Q: The target is a DUF2007 domain-containing protein from Rhodospirillales: MKELLRTDNPVLLSWLTARLEGEGIEALVFDAHTSSAYGSGLLALRRRVMVDDDDLPRAKRLLDEVPADDL

The starting antibody Fv, numbered sequentially along each chain, is: VH: QVQLVQSGAEVKKPGSSVKVSCKASGGSSPLYVISWVRQAPGQGLEYLGWILPYTGTPKYNEKFKGRVTITADKSTSTAYMELSSLRSEDTAVYYCARTEISLSKFRPSLAYWGQGTMVTVSS VL: DVVMTQSPLSLPVTLGQPASISCRSSQSLLDSDGNNYLYWFQQRPGQSPRRLIYKASNRASGVPDRFSGSGSGTDFTLKISRVEAEDVGVYYCMQGFEELATFGQGTKLEIK

Backbone model:
Amino acid sequence: MKELLRTDNPVLLSWLTARLEGEGIEALVFDAHTSSAYGSGLLALRRRVMVDDDDLPRAKRLLDEVPADDL
Amino acid sequence: QVQLVQSGAEVKKPGSSVKVSCKASGGSSPLYVISWVRQAPGQGLEYLGWILPYTGTPKYNEKFKGRVTITADKSTSTAYMELSSLRSEDTAVYYCARTEISLSKFRPSLAYWGQGTMVTVSS
Amino acid sequence: DVVMTQSPLSLPVTLGQPASISCRSSQSLLDSDGNNYLYWFQQRPGQSPRRLIYKASNRASGVPDRFSGSGSGTDFTLKISRVEAEDVGVYYCMQGFEELATFGQGTKLEIK
């Protein structure tokens, strides 16, 4: 499994997981590194999107559909 | 060129429901969110909620929770806003507006607007 | 809930003179990315709103350069350097810091 993306954008995450599934790419979503360092500040966490090593090049090409910045 | 075209004006009785459509066309990006905003006569703008049409995932303003339903049909690029249990204070122009999605954190920017749909609630 | 407060609510201006509209938010709109998620909209009589300014200071495409936005954190200003007849309408600030936007109450600009 390789990391495709880290994001705190739940709208992008929702789109991305649906887009990957539509291409037959399995994606696993994990919380980024330990939230235990932040007391009760539960979840200023970024999420990690993980894909199989063999799927990473295809998955990266799908990310090219997404603009880097908003306007 | 992005265009948002809304359905025509409606006159409704109290207690009924209304469903307004917003058809999106144009633009270089298929990744967008449709927001719904209303404006009562002579009043300001009030934000109702939004939808990501690609997944059908909505988010609602708590003030309208339980009365507003936002849906989409991505095959027709059309979003819908349905307001139930209509009251006279729901008389307003209802707008759809578009925010394009990027790798940045999602934030509504409302770059493009529909022409508005007048909904009149009267006995 | 982020409350947006505009002043003035009514703004009579002489043609060719400058105009200034203030917007204050109940909490900072400055994000860790360095951007202020504050937007300005114009609504001409009988028309839909249109976006003038995004992220506090950037003019949207097709907006004349007589419009400018400034400010940071909780205090923001929209300026029109020389008011023209076509500038009549209502101006709204909006916070896009949260996933659900909120608007100021509007400022009606009129030619006196």
């Amino acid at each position: 499994m390789k990391e495709l993306l880290r994001t705190d954008n739940p709208v992008l995450l929702s789109w991305l997981t649906a887009r990957l599934e539509g291409e037959g790419i399995e994606a696993l979503v994990f919380d980024a590194h330990t939230s235990s360092a932040y007391g009760s500040g539960l979840l200023a966490l970024r999420r990690r999107v993980m894909v199989d090593d063999d799927d990473l090049p295809r998955a990266k090409r799908l990310l090219d559909e997404v603009p880097a910045d908003d306007l | 060129q992005v265009q948002l075209v809304q359905s025509g004006a409606e006159v409704k009785k109290p207690g009924s429901s209304v469903k307004v459509s917003c058809k999106a066309s144009g633009g270089s990006s298929p990744l967008y969110v449709i927001s719904w905003v209303r404006q009562a006569p002579g009043q300001g703008l009030e934000y109702l909620g939004w939808i990501l049409p690609y997944t059908g995932t909505p988010k609602y303003n708590e003030k309208f929770k339980g009365r507003v339903t936002i849906t989409a049909d991505k095959s027709t690029s059309t979003a819908y806003m349905e307001l139930s249990s209509l009251r006279s204070e729901d008389t307003a122009v209802y707008y759809c507006a578009r925010t394009e999605i990027s790798l940045s954190k999602f934030r509504p920017s409302l770059a493009y607007w529909g022409q508005g749909t007048m909904v009149t609630v009267s006995s | 809930d982020v409350v947006m407060t505009q002043s003035p609510l009514s703004l009579p201006v002489t043609l060719g003179q400058p105009a200034s509209i203030s917007c204050r938010s109940s909490q900072s709109l400055l994000d860790s990315d360095g951007n202020n998620y504050l937007y300005w909209f114009q609504q001409r009589p009988g028309q839909s709103p249109r976006r003038l300014i995004y992220k506090a200071s950037n003019r949207a495409s097709g907006v004349p350069d007589r419009f400018s936005g400034s400010g940071s954190g909780t205090d923001f200003t929209l300026k029109i350097s020389r008011v023209e007849a076509e500038d009549v309408g209502v101006y709204y600030c909006m916070q896009g810091f949260e996933e659900l936007a909120t608007f100021g109450q509007g400022t009606k600009l009129e030619i006196k």

A: All structures and binding effects here are model predictions, not experimental findings.

Q: With H: and L: marking the antibody's heavy and light chains, and target residues unprefixed, what does H:Ser109Val/L:Lys55Ser do?

A: The modelled interface holds about level, so the starting design remains the current lead. Either side chain at H:109 only grazes Leu71. Serine at L:55 gives up lysine's salt bridge and hydrogen bond with Asp70, and H:Ser104 loses its hydrogen bond to Asp69. The contacts don't explain why these losses are tolerated.

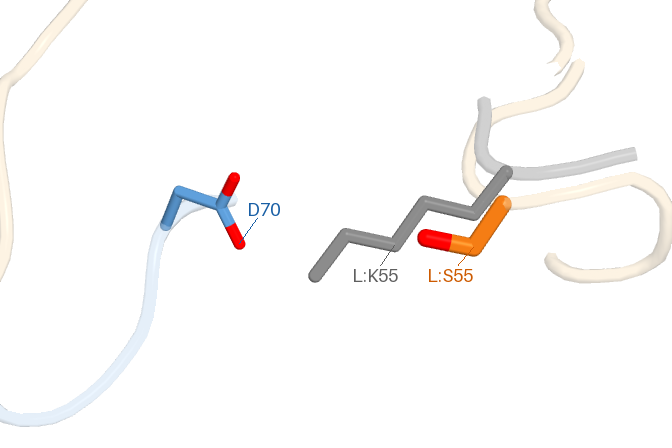
L:Lys55Ser beside Asp70, with the old side chain in gray, the new one in orange and the target in blue. Here and below, any dashes link polar atoms that lie close in one sampled model; the discussion ignores those that don't recur across predictions.

Q: How does H:Thr55His/H:Glu100Ala fare?

A: It underperforms badly in silico. In the current lead, H:Thr55 brushes Ser14, Trp15 and Ala18 on a target helix, while H:Glu100 just reaches Asp70. The mutant cannot be placed reliably on the target, and neither substitution can be blamed alone.

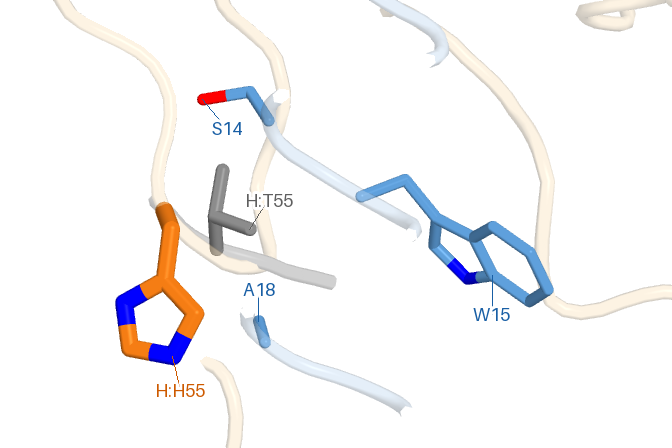
H:Thr55His near target Ser14, Trp15 and Ala18.

Q: What about H:Tyr54Glu/H:Lys105Ser?

A: The modelled interface improves, and this mutant becomes the current lead. In CDR-H2, glutamate keeps tyrosine's packing against Trp15 and Arg19 but not Ala18. In CDR-H3, H:105 stays peripheral, skimming Asn9 and Asp70 instead of Asp8 and Asn9. Elsewhere, H:Pro30 gains contact with Trp15 and Glu65, while H:Ile101 leaves Val11 and H:Ser104 loses its hydrogen bond to Asn9. The credit belongs to the pair.

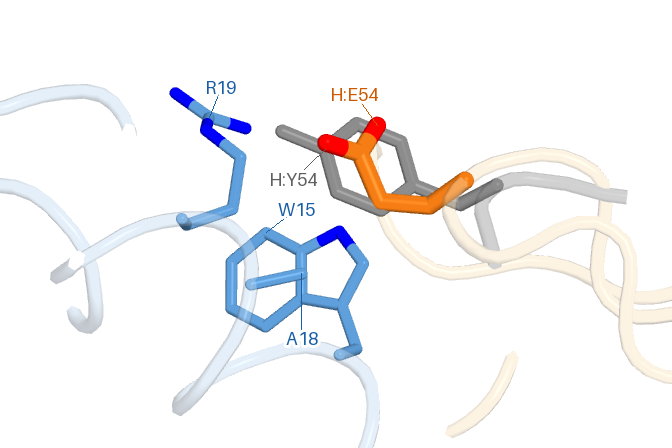
H:Tyr54Glu with target Trp15, Ala18 and Arg19.

Q: And H:Glu54Tyr/H:Arg107Ser?

A: The modelled interaction gets stronger, so the current lead now differs from the start by H:Lys105Ser/H:Arg107Ser. Tyrosine's broad ring again spans Trp15, Ala18 and Arg19, while neither residue at H:107 keeps in touch with the target. H:Ile101 settles against Val11 and Leu12, H:Ser104 regains Asn9, and the new H:Pro30 contacts disappear. The two substitutions' contributions cannot be separated.

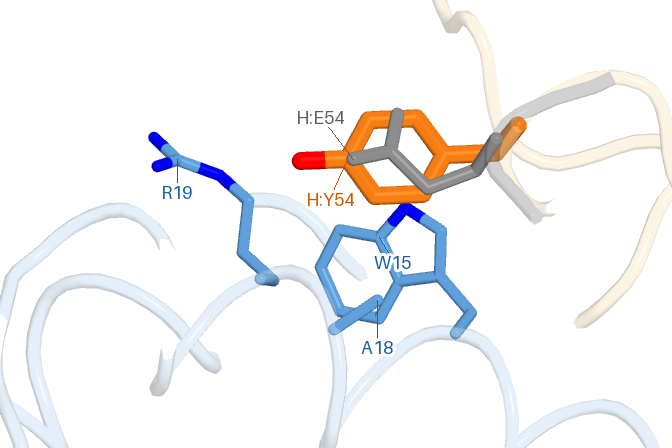
H:Glu54Tyr with target Trp15, Ala18 and Arg19.

Q: What happens with H:Tyr54Leu?

A: The modelled interface deteriorates sharply. No dependable binding geometry emerges once leucine replaces the ring lying against Trp15, Ala18 and Arg19. Since this is a single substitution, it suggests that hydrophobicity alone is not enough here.

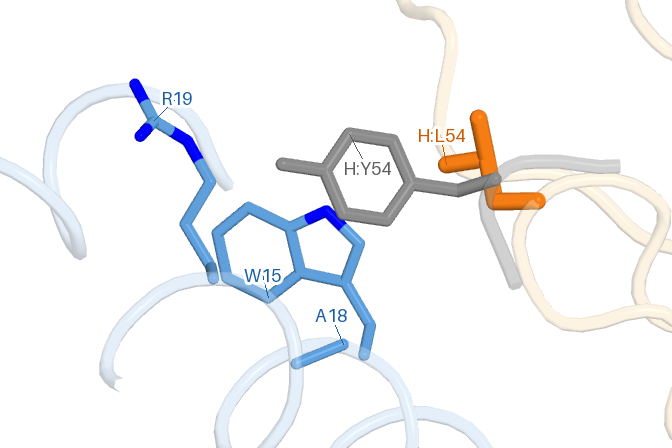
H:Tyr54Leu beside target Trp15, Ala18 and Arg19.

Q: And H:Tyr54Val?

A: This mutant also falls far behind in silico, and its placement is uncertain. Valine is short, branched and nonpolar. Tyrosine and glutamate, which both appear in leads, end in flat groups with polar atoms, and these may better suit a surface formed by Trp15 and Arg19.

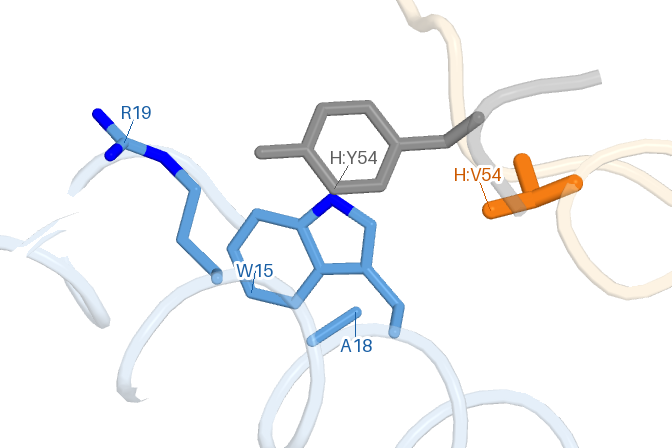
H:Tyr54Val beside target Trp15, Ala18 and Arg19.

Q: How does H:Ser102Gly/L:Ser32Asp compare?

A: It roughly matches the current lead in silico and is not carried forward. Glycine loses serine's packing against Pro67, Asp69 and Asp70 and its hydrogen bond to the Asp70 backbone. It keeps the main-chain hydrogen bond to Asn9, which needs no side chain and may help explain the tolerance. In CDR-L1, L:32 loses only a glancing contact with Ala44.

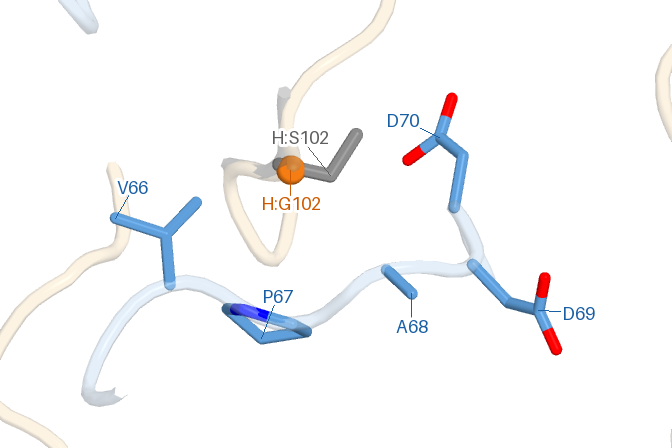
H:Ser102Gly along the target stretch from Val66 to Asp70.

Q: What does H:Phe106Asp/L:Tyr54Met do?

A: The modelled interaction gets much weaker, with no trustworthy arrangement of the complex. Two aromatic residues go at once: H:Phe106, which rests on Val11, and framework L:Tyr54, which rests on Leu71. Charged aspartate is probably a poor partner for valine, and flexible methionine may not replace a ring, but either could be responsible.

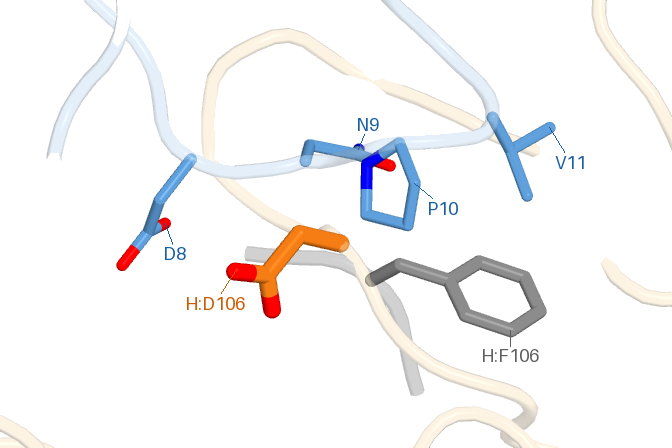
H:Phe106Asp near target Asp8, Asn9, Pro10 and Val11.

Q: What about H:Ser109Val by itself?

A: It underperforms by a wide margin in silico and cannot be positioned with confidence. The contacts offer no explanation, as this CDR-H3 serine has no consistent target partner in the current lead. The same substitution is tolerated alongside L:Lys55Ser in the starting design, so its effect seems to depend on the surrounding sequence.

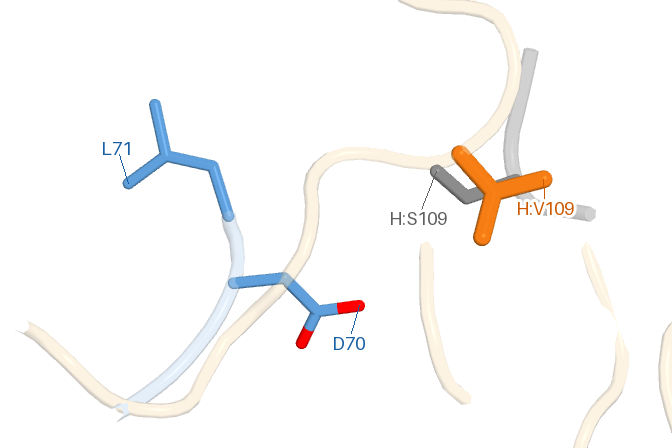
H:Ser109Val laid onto the earlier design's pose, with target Asp70 and Leu71.

Q: How does H:Leu103Ile/H:Phe106Arg turn out?

A: The modelled interface deteriorates greatly. Isoleucine keeps leucine's contacts with Val66, Pro67 and Ala68 and adds Leu63. Arginine trades phenylalanine's packing against Val11 for a salt bridge with Asp8. Nearby hydrogen bonds rearrange: H:Ser102 and H:Ser104 lose Asn9, and H:Ser105 switches from Asp8 to Asn9. The gains may fail to offset the lost ring and altered network, though neither substitution is isolated.

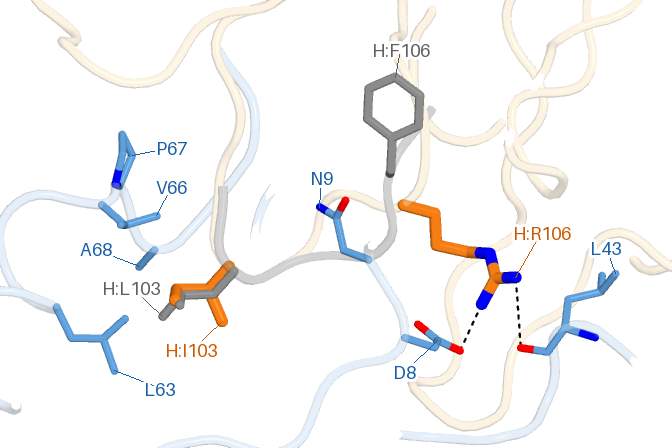
H:Leu103Ile/H:Phe106Arg among target Asp8, Asn9, Leu63, Val66, Pro67 and Ala68.

Q: And H:Thr55Leu/L:Ser32Asp?

A: The result is a far weaker modelled interaction, without a reliable pose. Both original residues sit at the rim, threonine by Ser14, Trp15 and Ala18, serine by Ala44. Because L:Ser32Asp is tolerated together with H:Ser102Gly, suspicion falls on the bulkier leucine, but that remains an inference.

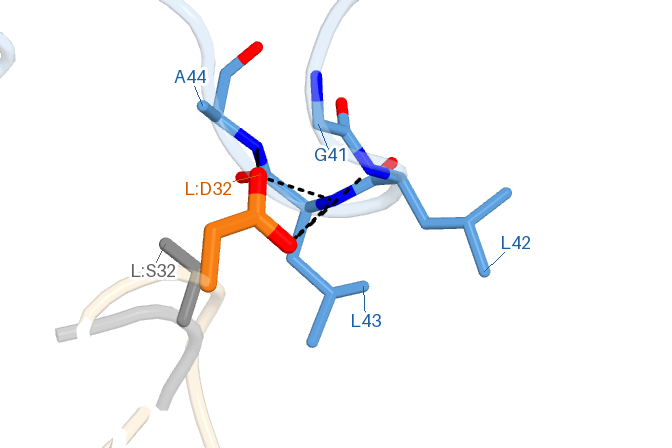
L:Ser32Asp near target Gly41, Leu42, Leu43 and Ala44.

Q: What comes of H:Tyr54Gln/L:Asp31Ser?

A: It underperforms the current lead in silico. Glutamine stays against Trp15 but loses Ala18 and Arg19. Serine at L:31 removes a negative charge close to Asp8, which should ease repulsion, yet any benefit appears outweighed. Like glutamate, glutamine has a flat polar end and still allows a defined complex.

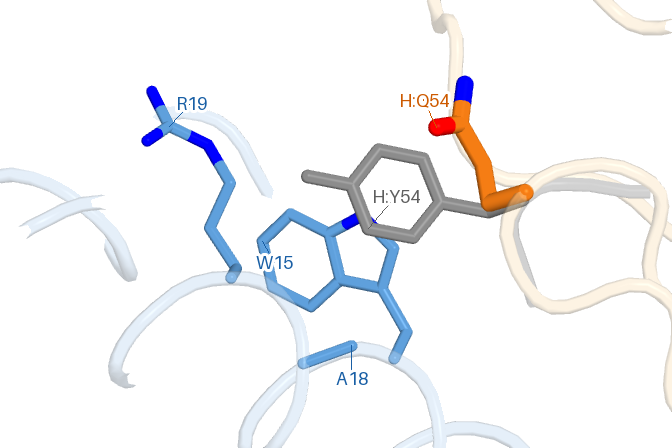
H:Tyr54Gln with target Trp15, Ala18 and Arg19.

Q: How about H:Leu52Tyr/H:Ser102Arg?

A: The modelled interface deteriorates severely, leaving the antibody's position unresolved. In the current lead, H:Leu52 of CDR-H2 lies against Val11, Ser14 and Trp15, while H:Ser102 fits among Pro67, Asp69 and Asp70. Both replacements are larger, so crowding at either site is plausible, even with acidic neighbours available to arginine.

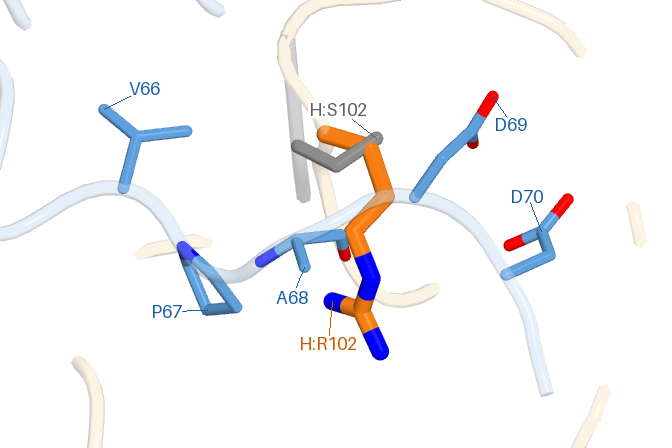
H:Ser102Arg along target Val66 to Asp70.

Q: What does H:Leu52Asp/H:Leu103Arg do?

A: The modelled interaction is about as strong as before, and the current lead stays. Aspartate gives up leucine's packing and merely grazes Val11. Arginine retains the Val66, Pro67 and Ala68 contacts, reaches Leu12 and Leu63, and hydrogen-bonds to the Val66 backbone. The antibody shifts, gaining CDR-H1 contacts but losing others, including H:Tyr54 with Arg19. Gains and losses may cancel.

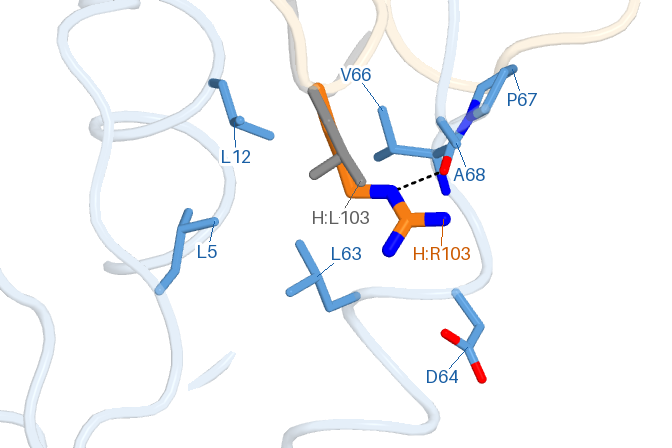
H:Leu103Arg among target Leu12, Leu63, Val66, Pro67 and Ala68.

Q: And H:Thr55Tyr/L:Lys55His?

A: In silico it underperforms heavily, and no convincing complex emerges. Tyrosine puts a large ring where threonine skims the helix. In CDR-L2, mostly neutral histidine replaces a lysine that forms salt bridges with Asp69 and Asp70. Crowding, lost charge pairing or both could be responsible.

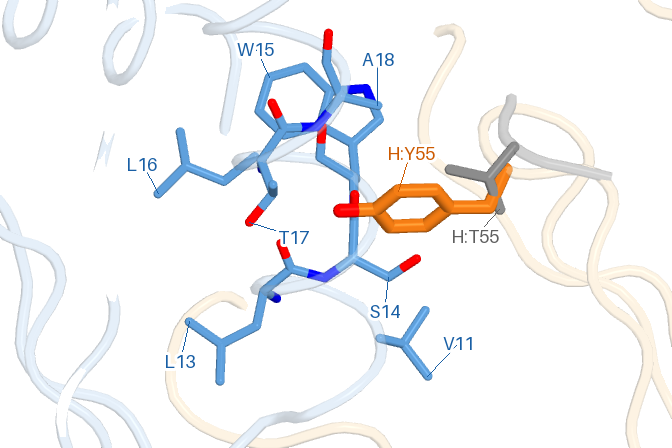
H:Thr55Tyr laid onto the earlier design's pose, with target Val11, Ser14, Trp15 and Ala18.

Q: What happens with H:Leu31Gly?

A: The modelled interface improves, making this mutant the current lead. Leucine in CDR-H1 rests against Trp15 and Val66, whereas glycine hardly reaches Trp15. Its neighbours take over: H:Pro30 packs against Trp15 and Glu65, and H:Ser29 against Pro67. Removing the side chain probably gives the loop the room or flexibility to settle closer.

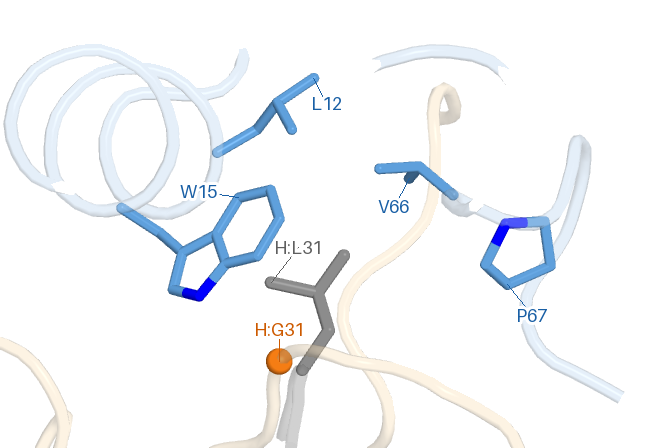
H:Leu31Gly with target Leu12, Trp15, Val66 and Pro67.

Q: Which design ranks highest overall?

A: The one carrying H:Leu31Gly/H:Lys105Ser/H:Arg107Ser. It far outperforms the start in silico, though confidence in its predicted interface is only moderate.

Its sequence is: VH: QVQLVQSGAEVKKPGSSVKVSCKASGGSSPGYVISWVRQAPGQGLEYLGWILPYTGTPKYNEKFKGRVTITADKSTSTAYMELSSLRSEDTAVYYCARTEISLSSFSPSLAYWGQGTMVTVSS VL: DVVMTQSPLSLPVTLGQPASISCRSSQSLLDSDGNNYLYWFQQRPGQSPRRLIYKASNRASGVPDRFSGSGSGTDFTLKISRVEAEDVGVYYCMQGFEELATFGQGTKLEIK

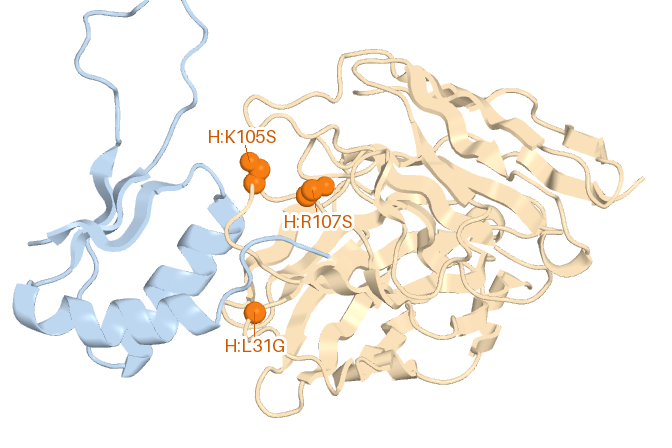
The whole final complex, with the target pale blue, the binder pale orange and side chains that differ from the start as orange spheres.

Q: What does this target want from a binder?

A: The predictions favor aromatic and hydrophobic cover for the helix bearing Val11 and Trp15, supplied by H:Trp50, H:Leu52, H:Ile101 and H:Phe106. Tyrosine at H:54 extends that cover to Ala18 and Arg19, and glycine at H:31 appears to let H:Pro30 join in.

Along the target's tail, they favor a long side chain at H:103 against Leu63, Val66 and Ala68, with its backbone bonded to Pro67. Small polar serines at H:102, H:104, H:105 and H:109 share out hydrogen bonds to Asp8, Asn9, Asp69 and Asp70. L:Arg51 and L:Tyr54 hold Leu71, and L:Lys55 pairs with Asp69.

The clearest things to avoid in these models are leucine or valine at H:54 and, in the improved background, valine at H:109. Larger residues at H:55, charged ones at H:106, and added bulk at both H:52 and H:102 also look unfavorable, though that evidence comes only from paired substitutions.